# Reading a nanobody's interface with YrbL

The target is YrbL, a PhoP regulatory network protein from Pasteurella skyensis.

Target sequence: MIYLNNDLFIAQGSRRKCYQHPEDPNICIKIELEDKIRCENRRESRYINKWSDLDLIPISPPIRWIETNLGRGLAFQLIRDYSGEISKGIISYYNQSTINHQVLNNDLNIFKEKILKMPIPVRDLALSNVVYQRLTPNTGRFIIIDGIGKPTFITIKSHTRKKLLESFNNHFPDFT

Starting nanobody, numbered sequentially along the chain: EVQLVESGGGLVQAGGSLRLSCVASGIISRLSVLAWYRQPPGNERDWVATIHESDPHYADSVKGRFTVSRDNAKNTLYLQMNSLEPEDTATYYCWDVIRSIWGQGTLVTVSS

Predicted starting complex, target first:
Amino acid sequence: MIYLNNDLFIAQGSRRKCYQHPEDPNICIKIELEDKIRCENRRESRYINKWSDLDLIPISPPIRWIETNLGRGLAFQLIRDYSGEISKGIISYYNQSTINHQVLNNDLNIFKEKILKMPIPVRDLALSNVVYQRLTPNTGRFIIIDGIGKPTFITIKSHTRKKLLESFNNHFPDFT
Amino acid sequence: EVQLVESGGGLVQAGGSLRLSCVASGIISRLSVLAWYRQPPGNERDWVATIHESDPHYADSVKGRFTVSRDNAKNTLYLQMNSLEPEDTATYYCWDVIRSIWGQGTLVTVSS
């Protein structure tokens, strides 16, 4: 049993709290909020061990279920920069960044192409679900940290690559 | 499925040199980002160097003294450490940045 406390708390979303693992800094644990429908962890747990090449799939992978003092959680790779800091959300890079905007735009284009080729659906592709992992002081990659694992069965005859790119471009503007 | 094993640590006098190795088992892409960290006694792990493909980067404290390199054919990351100082005493770890995998570490002790 893993013991979680407030010093390990990272963030809270609409459905889950995220804690750093007390012994492994590369793992975060997501605990579902009691007052919400508790299905996010079950949906994402279906993708444990489904990632064979993380260079090609821009997602923080689910790892395993973990028993904690706060209940059963789902462990994920905690995305950290090369420096060891927790990677920052894409939103912070739209304002001001030490990274060249041409590099960021190239990385954003690479990210878009990877999303279109992924074998696993993205349920909620929003700026708040994406971080930029700095791989060196001058380079990085965008990573989805939330909102995977639920295929939509509503899409009839309308899911072309062009439509997905248009939706993507509407929510993910270029860096200026 | 991927494991990292560091070696080459030991005791060395100030001004000396050491070469650390990190051997990876399993499949490692040439596009992987590999890093060296060190943990001085009683302190947290500090970033030392990172290499992405053939593009190395260093912490200010080691620039000009340390060189990171890799041999993809041998799945090995190297850290050449020259002009060692007592402040370089630490356990050195390699880290696969993409997969978030650490090695077990190798101890370097620099005596005055």

Every structure here is computed, and every verdict on binding comes from a prediction rather than a measurement.

## CDR2 and CDR3

What happens when the nanobody's threonine 50 is mutated to aspartate? This CDR2 residue only grazes the target's Tyr82, Leu135 and Thr136.

Prediction: The mutation is expected to hurt badly, and no reliable binding pose emerges. A charge probably sits poorly beside these largely nonpolar neighbors.

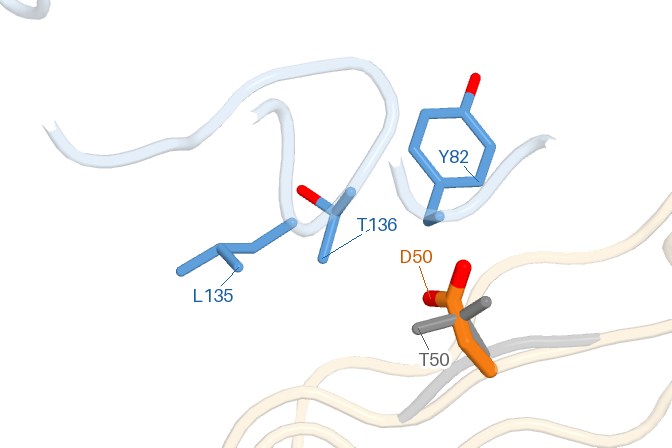
Threonine 50 to aspartate, laid onto the baseline pose near Tyr82, Leu135 and Thr136, with the old side chain gray, the new one orange and target residues blue. The close-ups each come from a single predicted structure, whose polar contacts are dashed; the discussion ignores those that don't recur across predictions.

What about two CDR3 mutations, valine 97 to serine and isoleucine 98 to phenylalanine? Val97 rests against the target's Tyr82, and Ile98 against its Leu54, Leu135 and Arg141. Their backbones hydrogen-bond to its Gln133 and Gln77, respectively.

Prediction: Together they are expected to hurt severely, leaving the pose uncertain. Lost nonpolar contact at 97, crowding at 98, or both could be responsible.

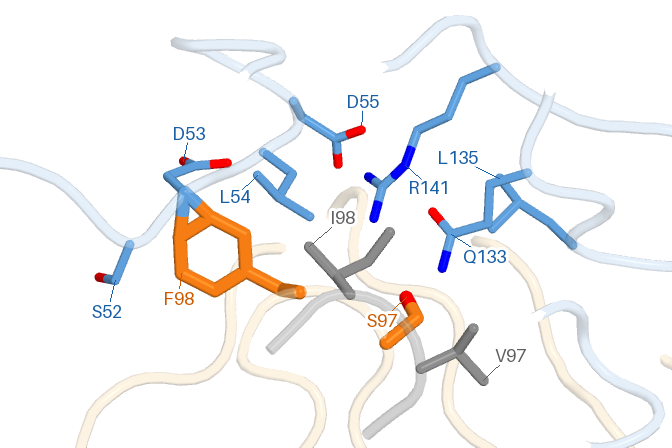
Valine 97 to serine and isoleucine 98 to phenylalanine, near target Leu54, Gln133, Leu135 and Arg141.

How does serine 100 to leucine fare? This CDR3 serine touches and hydrogen-bonds to the target's Asn26 and Gln77.

Prediction: Leucine is expected to hurt. It keeps the backbone bond to Asn26 and contacts the target's Gln77 and Ile79, but its side chain cannot hydrogen-bond. That loss likely outweighs the new packing.

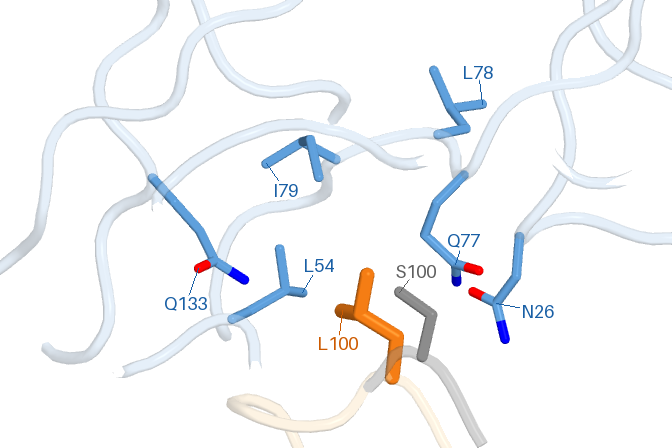
Serine 100 to leucine, near target Asn26, Gln77 and Ile79.

And threonine 50 to isoleucine, at that light contact with the target's Tyr82, Leu135 and Thr136?

Prediction: No real change is expected, so the starting design remains the baseline. Ile50 settles against Tyr82, while the nanobody's Trp95 loses the target's Arg80 and Asp81, and its Tyr37 loses a hydrogen bond. Gains and losses seem to cancel.

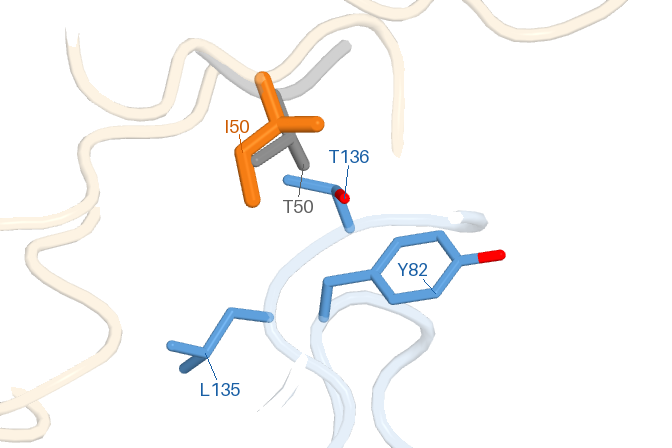
Threonine 50 to isoleucine, near target Tyr82, Leu135 and Thr136.

## CDR1 and the middle of CDR3

What comes of serine 29 to aspartate with arginine 99 to lysine? Ser29, in CDR1, hydrogen-bonds to the target's Asp55, and Arg99, in CDR3, leans on its Leu54.

Prediction: This pair is expected to hurt. Asp29 finds no lasting partner, and Lys99 only brushes the target's Ser52. Repulsion between Asp29 and Asp55 is plausible, though the two mutations cannot be separated.

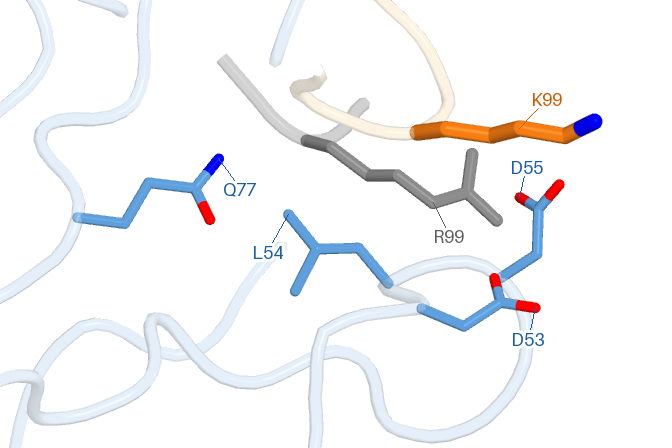
Arginine 99 to lysine, near target Asp53, Leu54 and Asp55.

What does isoleucine 98 to glutamine do? The isoleucine lies against the target's Leu54, Leu135 and Arg141.

Prediction: We can expect it to hurt. Gln98 keeps only Arg141, and the nanobody's Ser29 and Ser100 each lose a hydrogen bond. In this loop, glutamine apparently fails to replace the packing against the leucines.

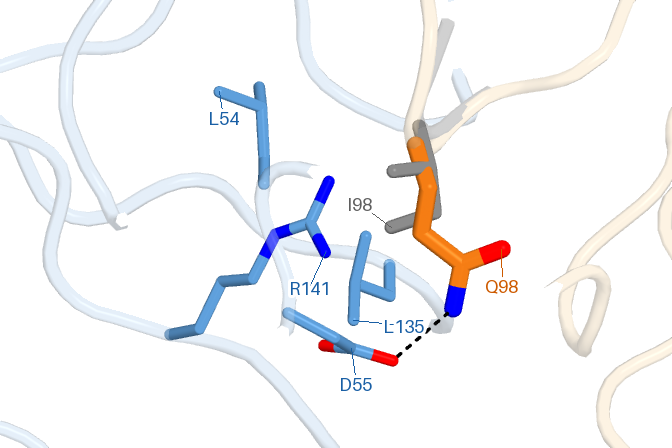
Isoleucine 98 to glutamine, near target Leu54, Leu135 and Arg141.

How about leucine 31 to methionine plus serine 100 to arginine? Leu31, in CDR1, has only a glancing contact with the target's Asp55, while Ser100 bonds to its Asn26 and Gln77.

Prediction: The variant is expected to hurt greatly, with no dependable pose. A long, charged side chain may not suit position 100, but the methionine could also contribute.

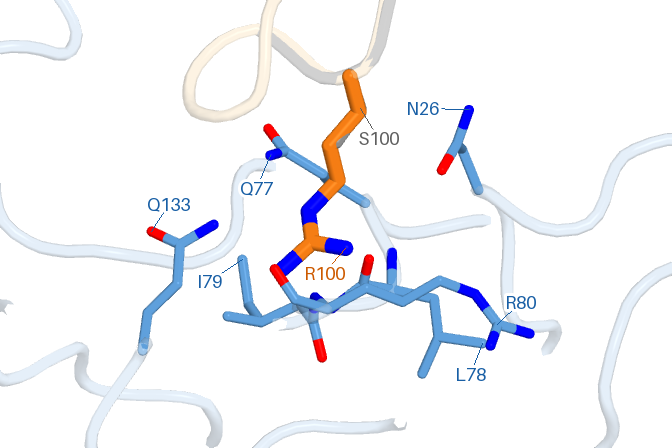
Serine 100 to arginine, laid onto the baseline pose near target Asn26, Gln77 and Ile79.

What if the mutation is isoleucine 98 to leucine, swapping isomers beside the target's Leu54, Leu135 and Arg141?

Prediction: Even this is expected to hurt. Leu98 retains Leu135 and Arg141 but misses Leu54, and the nanobody's Val97 loses its backbone bond to the target's Gln133. Shape seems to matter here, beyond hydrophobicity.

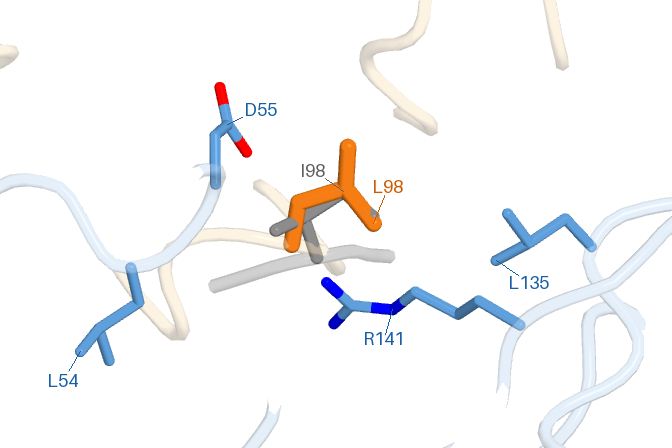
Isoleucine 98 to leucine, near target Leu54, Leu135 and Arg141.

Next, what does arginine 99 to glycine do, given the arginine's contact with the target's Leu54?

Prediction: Removing the side chain is expected to hurt. Gly99 hardly reaches Leu54, and the nanobody's Ile98 loses it too. The arginine may both supply contact and steady the loop.

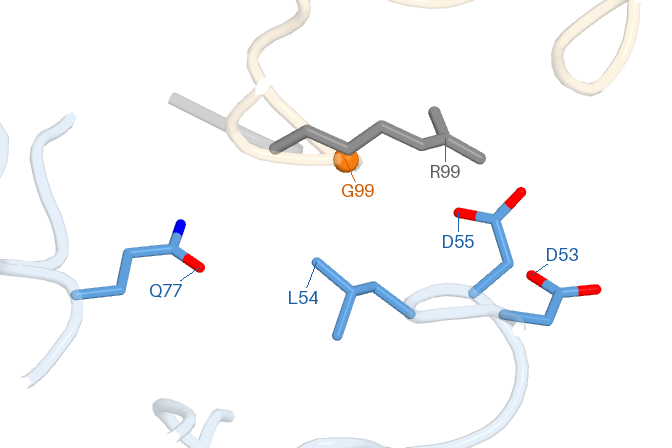
Arginine 99 to glycine, near target Leu54 and Asp55.

Where does isoleucine 98 to tyrosine lead, among the target's Leu54, Leu135 and Arg141?

Prediction: It is expected to hurt a great deal, and no convincing pose forms. Together with the phenylalanine variant, this suggests that a rigid ring does not fit.

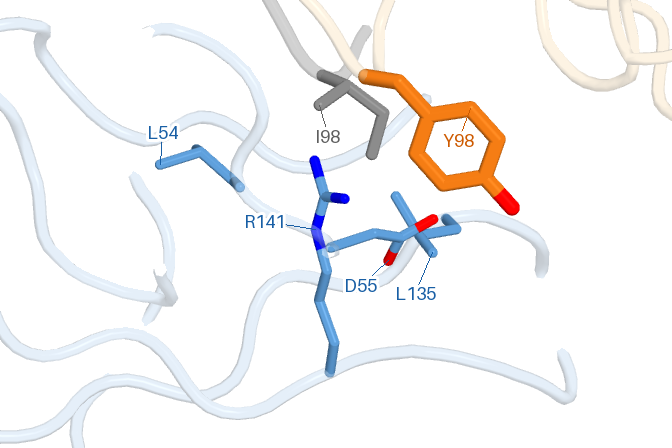
Isoleucine 98 to tyrosine, near target Leu54, Leu135 and Arg141.

And isoleucine 98 to arginine, replacing those same contacts with a charged side chain?

Prediction: Arginine is expected to hurt. It forms a salt bridge with the target's Asp55 but sits close to its positively charged Arg141. The pose shifts, and the nanobody's Tyr37 loses two hydrogen bonds. Repulsion and lost packing probably outweigh the salt bridge.

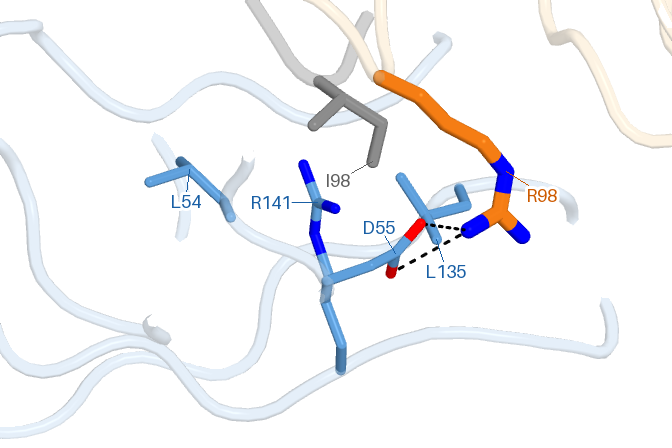
Isoleucine 98 to arginine, near target Asp55, Leu135 and Arg141.

## CDR3 and the target's strands

What happens with serine 100 to tyrosine? The serine's partners are still the target's Asn26 and Gln77.

Prediction: Tyrosine is expected to help, and this variant becomes the baseline. Tyr100 lies against the target's Leu54, Gln77 and Ile79 and hydrogen-bonds to its Arg141. The nanobody's Ile98 moves from Leu54 to the target's Asp55, and its backbone bond switches to Arg141. Unlike leucine, tyrosine offers both a broad surface and a hydroxyl, which likely explains the gain.

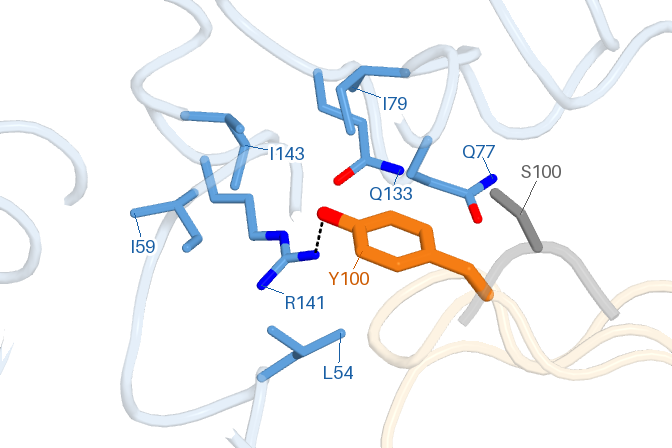
Serine 100 to tyrosine, near target Leu54, Gln77, Ile79 and Arg141.

How does isoleucine 98 to tyrosine fare on this baseline? Ile98 now touches the target's Asp55, Leu135 and Arg141.

Prediction: Once more it is expected to hurt badly, without a trustworthy pose. The rearranged site still seems unable to take a ring.

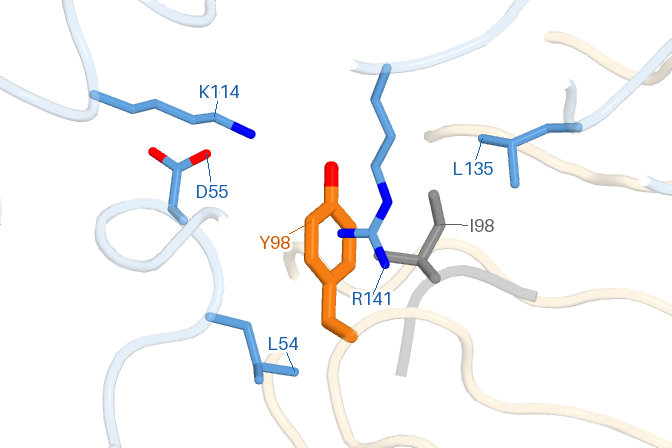
Isoleucine 98 to tyrosine, near target Asp55, Leu135 and Arg141.

What about arginine 30 to asparagine with tyrosine 100 to glycine? Arg30, in CDR1, has no stable target contact, while Tyr100 engages the target's Leu54, Gln77, Ile79 and Arg141.

Prediction: The combination is expected to hurt. Asn30 gains a hydrogen bond to the target's Asp55, but Gly100 makes only a backbone bond to its Asn26. Losing the ring is the likelier cause, though neither mutation is tested alone.

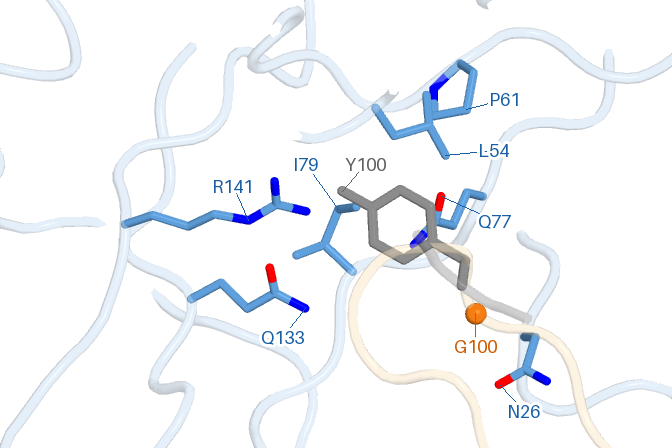
Tyrosine 100 to glycine, near target Asn26, Gln77, Ile79 and Arg141.

What does valine 97 to isoleucine change? The valine touches the target's Tyr82 and bonds through its backbone to the target's Gln133.

Prediction: The extra carbon is expected to help, and Ile97 joins Tyr100 in the baseline. It keeps both contacts and also reaches the target's Leu135, probably filling a small nonpolar gap.

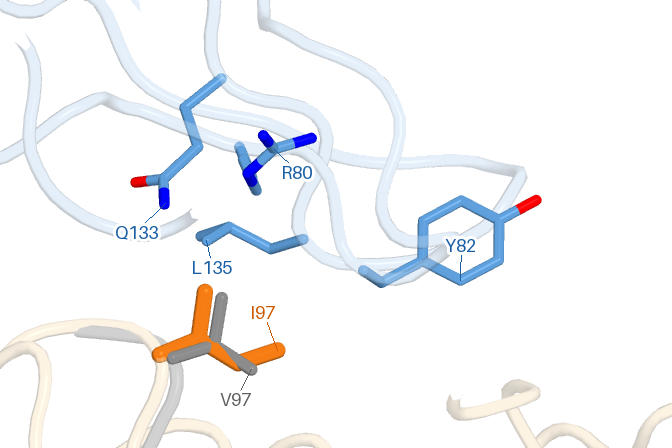
Valine 97 to isoleucine, near target Tyr82, Gln133 and Leu135.

What of valine 33 to alanine together with isoleucine 98 to glutamine? Val33, in CDR1, sits against the target's Leu135, and Ile98 contacts its Asp55, Leu135 and Arg141.

Prediction: The pair is expected to help, and both mutations are kept. Ala33 still touches Leu135. Gln98 holds Leu135 and Arg141, including the backbone bond to the latter, and trades Asp55 for the target's Leu56. Glutamine is unfavorable in the starting design, so Ala33, Ile97 or Tyr100 may make it fit here. Neither new mutation can be credited alone.

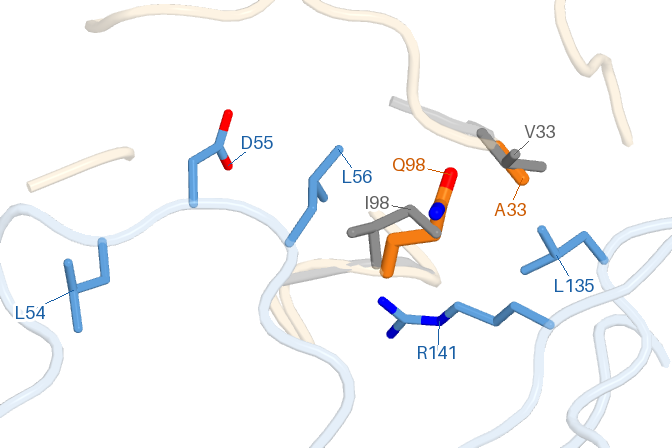
Valine 33 to alanine and isoleucine 98 to glutamine, near target Leu56, Leu135 and Arg141.

## The whole interface

The best design carries Ala33, Ile97, Gln98 and Tyr100. It has a confidently modelled interface and is predicted to bind far better than the starting nanobody.

Final sequence: EVQLVESGGGLVQAGGSLRLSCVASGIISRLSALAWYRQPPGNERDWVATIHESDPHYADSVKGRFTVSRDNAKNTLYLQMNSLEPEDTATYYCWDIQRYIWGQGTLVTVSS

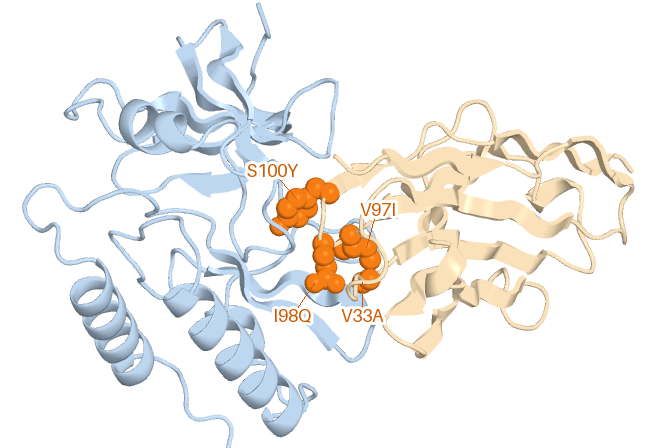
The final complex, with the target pale blue, the nanobody pale orange and the mutated side chains as orange spheres.

The predictions favor a CDR3 that combines close packing with hydrogen bonds. Position 97 suits isoleucine, spanning the target's Tyr82 and Leu135. Position 100 suits tyrosine, which in the final model covers the target's Pro61, Gln77 and Ile79 and bonds to its Arg141 and Ile59 backbone. Position 99 favors arginine, now salt-bridged to the target's Asp55. Position 98 prefers a medium-sized, uncharged side chain: isoleucine at first, or glutamine alongside the other three mutations.

Around this loop, the nanobody's Tyr37, Trp47 and Trp95 hold the target's stretch from Arg80 to Gly84, and its His52 and His57 meet the target's Thr136, although none of these five is varied. The predictions argue against aromatic rings or arginine at 98, aspartate at 50, glycine at 99 and leucine at 100.